# Substitutions in a minibinder against a Penicillium CENP-V/GFA protein

The binder covers a surface made largely of loops, with adjoining strands and helices, on a CENP-V/GFA domain-containing protein from Penicillium. This surface includes a polar loop of serines and glutamines, nonpolar patches and neighbouring arginines. All structures and binding outcomes here are computed, not measured in a laboratory.

Target sequence: MITKMDYTNDTHSSERDTEVEDYTKRPPYLLQPSEEFGEIKWRAHCHCGLVRYALRRDRPLNAKFCHCRQCQVLHGAPFQWAAIFPKEDIRFEEGASCLSFYAARQKNNKYQTPTKVSCSFCRTPIMDEGRNMCLLFPQLIDFSDSPDEQRHRVQTFMPTCHIFYENRLRDINDSVTKWSGMDEQSQRLDDAGQLVEQ

Starting binder, a 75-residue helical minibinder: MTAEDRRAYEALLADLEALVAKLEREGREVTPAEKNALQGRHGDYFVQLQQEVADFGVEVTPEQLAAQVREILAR

Computed backbone of the complex, before any changes:
């Protein structure tokens, strides 16, 4: 569960070059008995309900607001709210056959990672799938109507930072850490987009 | 890949290779300011590349980014 690659995070892995045509043979789409998956902590669904998945991890590895221009365009939104989960902690329960894929770098719909995953029917963005991780969108997580459960969702999936904040469409005055690019490897910014001394 | 995309990746690779050579000569790692300069100059090409190599979480080096661009251009 814990390890990103010990030697390199970008070995000449064949995952991006495999051109796997049957995406259902690997997590998160792999059909498996629910007892082998383990205790379910969260469930999510698309707007129309045809696509549903379960999570066995109670907290994301991290969560971020991404202001990059591609996130803005691909989501039709000022930024993307994403929570990072290992693929093995995600299990589709319904609708894996109802998915559409978009490979943003290649600008095509052929399945290959990294890819944007959406419901074929309602077009809800379901996740972004990378090599080992998926970005899940917390607004899809099922909660009751109770205000306490809504606050629980927000607290559980609260971002630790904003990334690519220099591309923001407006200032976000939430006092959450902001990075001009990727977190921990770009310049720190304040809520107004001004450099903060490191 | 379009001709525009190819030209953009060639320009990015040239800058990444120059930066890698500079870092090797100086015996140091890239600074956040140097990464920001690439981000400003290359825009979405650099942003998307960095996120792709990072797989949503890891720090990436200019050498790893250059290697990925070489693979992109080889297609």

Each round compares a variant with the reference, the best design so far, beginning with the starting binder. Substitutions carry forward only when their variant becomes the reference.

## Round 1: F56->M

With F56->M, the complex is predicted to form less readily. Binder F56, in a loop, rests against target I84, D128 to G130 and M133 to L135. The methionine variant has no reliable placement, suggesting that a flexible chain cannot replace the broad aromatic ring.

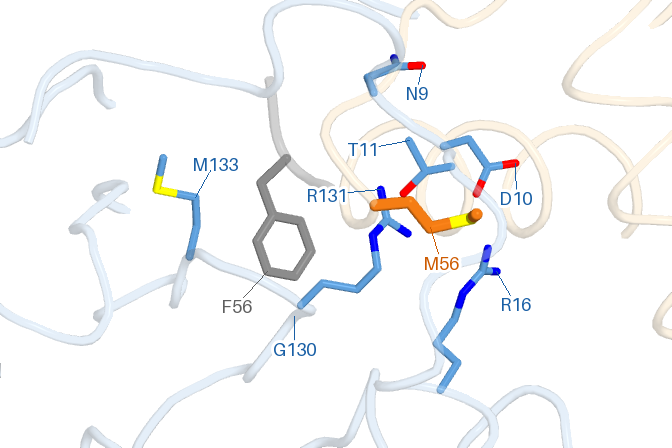
F56->M, overlaid on the reference pose near target G130, R131 and M133, with the old side chain gray, the new one orange and target residues blue. In every panel, a dashed line is a polar contact in that particular model; only those that persist from model to model count as bonds in the text.

## Round 2: I72->V

The I72->V substitution is about neutral for predicted binding. Both side chains lie against target R105 from binder helix 4, so isoleucine's extra carbon appears dispensable. The reference keeps I72.

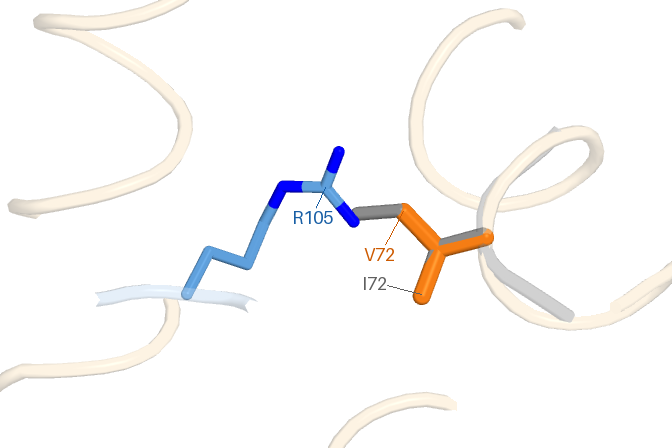
I72->V beside target R105.

## Round 3: N36->D

The N36->D variant's computed affinity is far higher, and it becomes the reference. In binder helix 2, asparagine hydrogen-bonds to target S180 and Q187. Aspartate keeps the S180 bond, bonds to the Q187 backbone and adds packing against target S186, while binder P32 and K35 settle against target Q185. A short carboxylate accepts hydrogen bonds well, which may seat the helix more firmly on this polar loop.

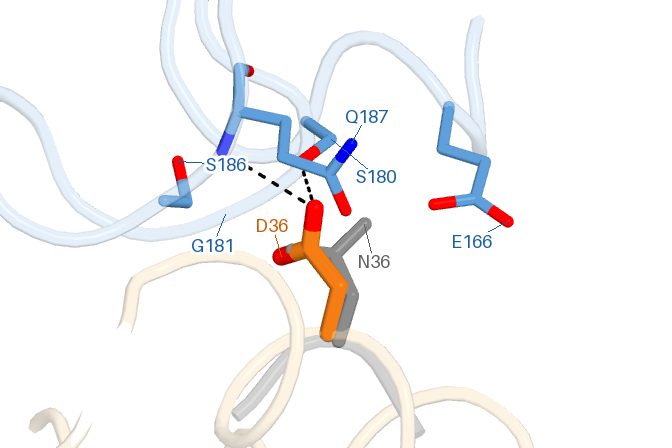
N36->D among target E166, S180, G181, S186 and Q187.

## Round 4: D36->L

In the prediction, D36->L looks like a large step backward. Leucine's side chain cannot reproduce aspartate's hydrogen bonds to target S180 and Q187, and no dependable binding arrangement emerges. The loop probably needs a polar partner here.

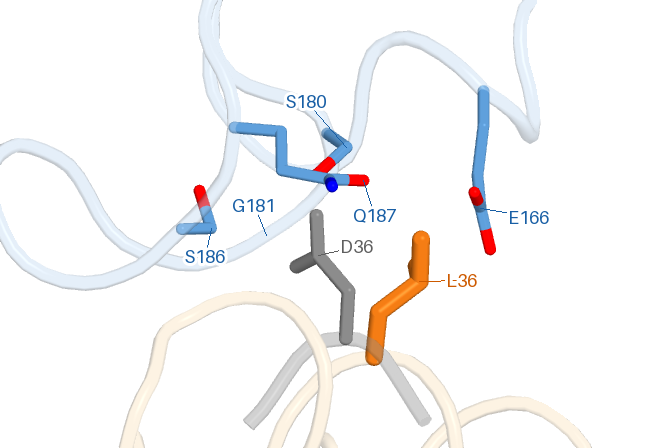
D36->L among target E166, S180, G181, S186 and Q187.

## Round 5: Q68->Y

Q68->Y is expected to leave the binder far less able to bind the target. Glutamine in binder helix 4 only grazes target R105, whereas tyrosine hydrogen-bonds to it. However, the backbones of binder E52 and V53 lose their bonds to target R131, and binder K35 loses its packing against target Q185. Accommodating the ring seems to cost more than the new bond provides.

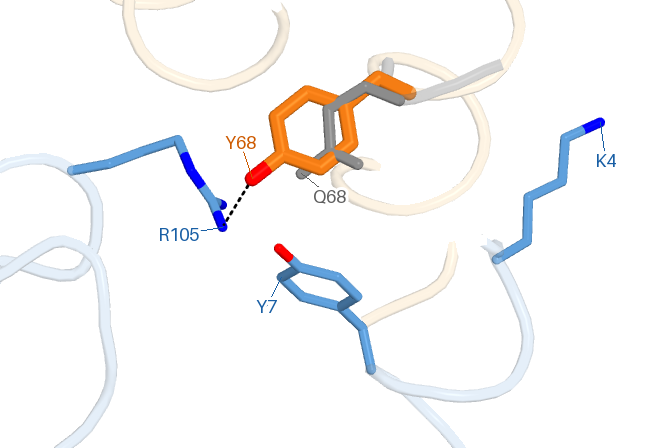
Q68->Y near target K4, Y7 and R105.

## Round 6: D36->S and V47->L

If the binder takes D36->S and V47->L, its complex is predicted to form far less readily. The variant cannot be placed with confidence. Serine may be too short to span target S180 and Q187 as aspartate does, and leucine in binder helix 3 may crowd target C68 and F164, where valine fits. Their effects cannot be separated.

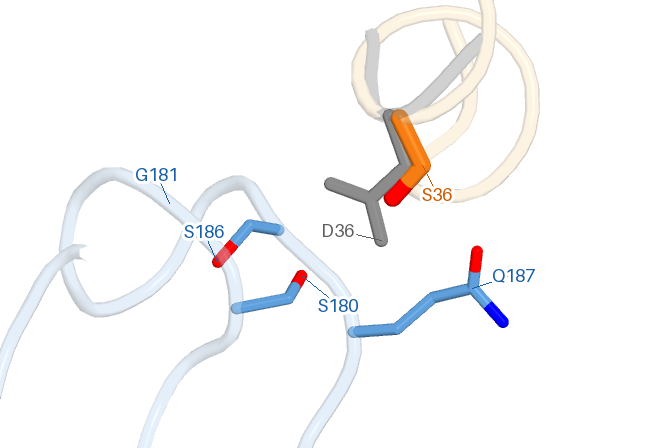
D36->S, overlaid on the reference pose near target S180, G181, S186 and Q187.

## Round 7: I72->Y

The I72->Y substitution makes little difference to modelled binding and is not retained. Tyrosine leans on target R105 just as isoleucine and valine do, so this contact appears to tolerate a range of sizes.

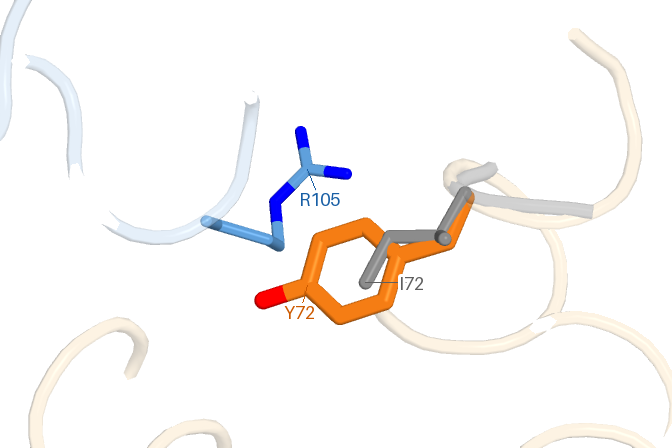
I72->Y beside target R105.

## Round 8: D5->E

The D5->E variant's predicted affinity is about the same as the reference's. Aspartate in binder helix 1 has no lasting contact with the target, while the longer glutamate forms a salt bridge with target K107. Binder K35 meanwhile loses its packing against target Q185, possibly offsetting any gain. D5 stays.

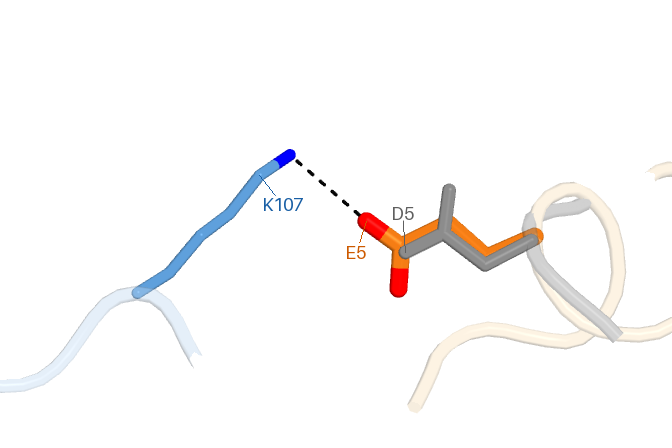
D5->E beside target K107.

## Round 9: D36->P and I72->N

D36->P with I72->N looks like a major setback in the prediction, which yields no trustworthy placement. Proline lacks the carboxylate that engages target S180 and Q187 and can distort a helix. Asparagine offers target R105 less nonpolar surface than isoleucine does. Either substitution could contribute.

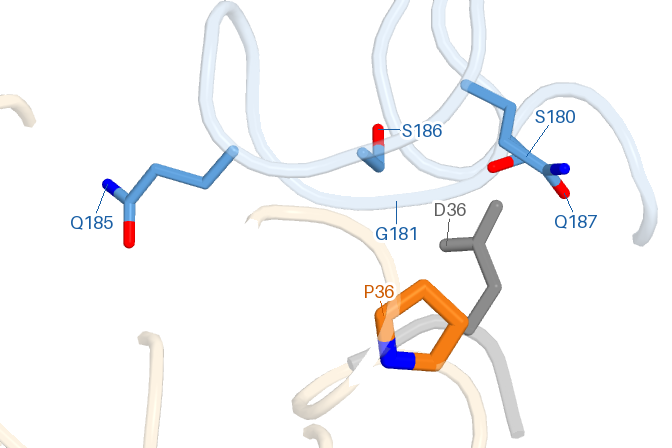
D36->P near target S180, G181 and Q185 to Q187.

## Round 10: Q39->I and A54->L

Q39->I and A54->L are expected to leave the binder much less able to bind. In the reference, binder Q39 in helix 2 touches target F164 and hydrogen-bonds to the target S180 backbone, while binder A54 in helix 3 brushes target R131 and M182. The variant's position is uncertain. Isoleucine cannot supply that bond, and leucine may lack room, but neither is tested alone.

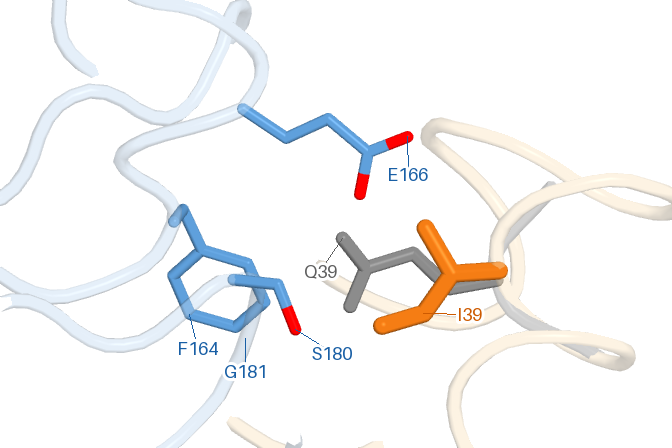
Q39->I, overlaid on the reference pose near target F164, E166, S180 and G181.

## Round 11: Q50->M and F56->R

With Q50->M and F56->R, the modelled complex forms far less readily. Methionine in binder helix 3 preserves glutamine's contact with target M182. Arginine gives up the ring's broad packing, leaving a bond from its backbone to target R131. The binder shifts, and its P32 and K35 lose packing against the polar loop. Given round 1, removal of the ring is the likelier cause.

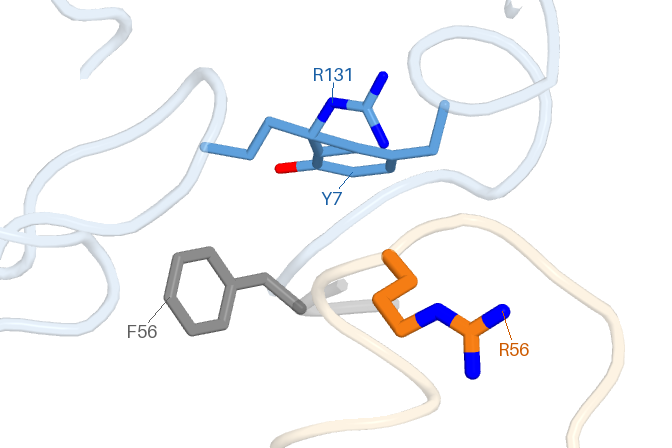
F56->R near target Y7 and R131, with the reference binder overlaid on the new pose.

## Round 12: K35->S and V53->Q

Together, K35->S and V53->Q hurt predicted binding. Lysine in binder helix 2 lies along target Q185 and hydrogen-bonds to it, whereas serine scarcely reaches it. In binder helix 3, positions 52 and 53 lose their backbone bonds to target R131. New contacts with target K107, M182 and R105 apparently do not compensate, and either substitution may be responsible.

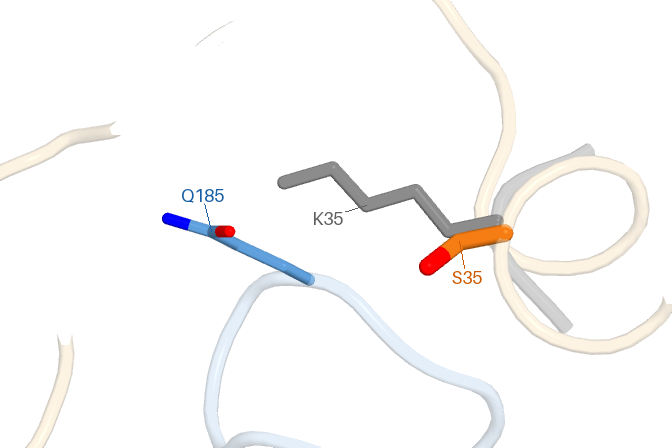
K35->S beside target Q185.

## Round 13: Q51->K and E59->K

With Q51->K and E59->K, computed affinity is higher, and both enter the reference. In binder helix 3, K51 keeps glutamine's contact with target F164 and also reaches target C68, plausibly through its long hydrocarbon stem. Binder loop residue K59 touches target Q185 as glutamate does. Some packing by binder Q48 and F56 is lost, so the contacts explain the gain only partly, and neither lysine can be credited alone.

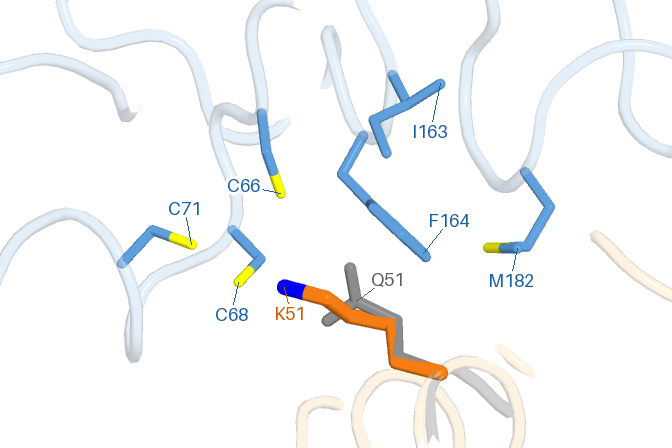
Q51->K among target C66, C68, C71, I163, F164 and M182.

## Round 14: D36->Y and Q68->E

As modelled, D36->Y with Q68->E looks like a step backward. Tyrosine bonds to target E166 and rests against it and target S180, but forfeits aspartate's bonds to S180 and Q187. Binder P32 also loses contact with target Q187. Glutamate replaces a glancing contact with target R105 by a salt bridge to target R131. The losses at the polar loop may outweigh these additions, although neither substitution is isolated.

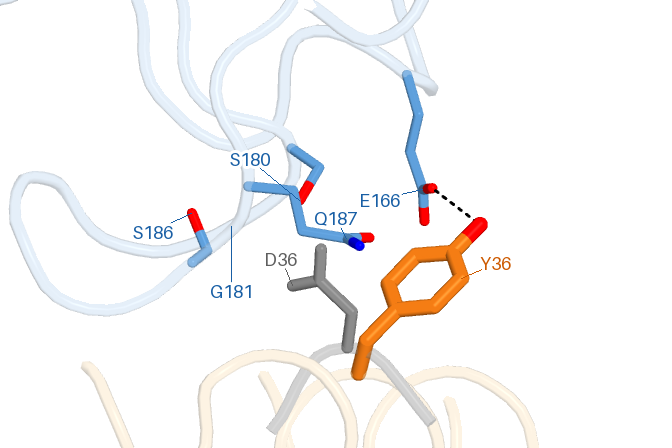
D36->Y among target E166, S180, G181, S186 and Q187.

## Round 15: V58->G and R75->E

V58->G and R75->E are expected to leave the binder better able to bind, and both carry forward. Valine in the binder loop hardly meets target Q185, whereas glycine bonds to it through the backbone, perhaps owing to greater flexibility. At the binder's C-terminus, arginine has no stable contact, while glutamate forms a salt bridge with target R105. Binder F56 also regains packing against target D128 to G130. The gain belongs to the pair.

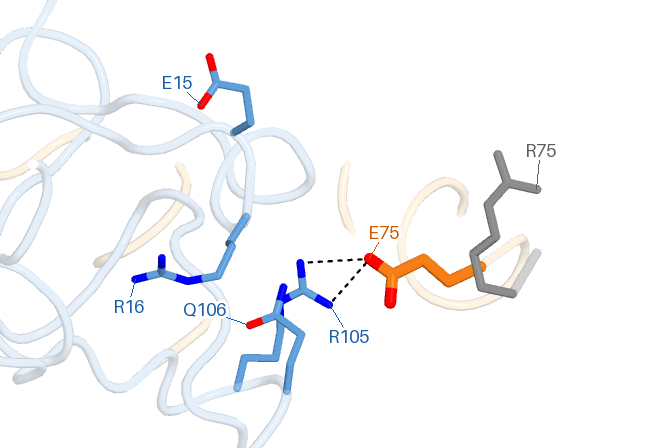
R75->E near target E15, R16, R105 and Q106.

## The resulting design and the target's preferences

The best design combines N36->D, Q51->K, V58->G, E59->K and R75->E. It is predicted to bind far better than the start, with a confidently modelled interface.

Final sequence: MTAEDRRAYEALLADLEALVAKLEREGREVTPAEKDALQGRHGDYFVQLQKEVADFGGKVTPEQLAAQVREILAE

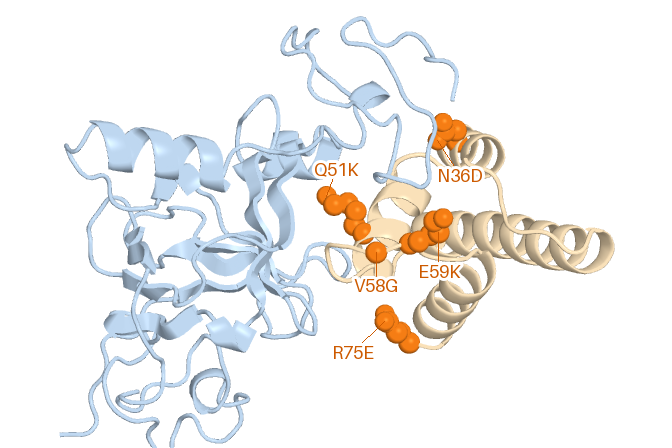
The final complex, with the target pale blue, the binder pale orange and side chains that differ from the start as orange spheres.

The predictions most clearly favor aspartate at binder position 36, bonding to target S180 and Q187, and phenylalanine at 56, covering target D128 to G130 and M133 to L135. Paired substitutions give less direct support for keeping the long polar side chains of binder K35 and Q39 and the compact V47, V53 and A54. They likewise favor lysines at binder positions 51 and 59, and glycine at 58 together with an acidic residue at 75 facing target R105. Binder position 72 accepts isoleucine, valine or tyrosine.

The predictions argue against replacing binder D36 or F56, placing tyrosine at 68, or adding a peripheral contact at the expense of hydrogen bonds to target R131 and the S180 to Q187 loop.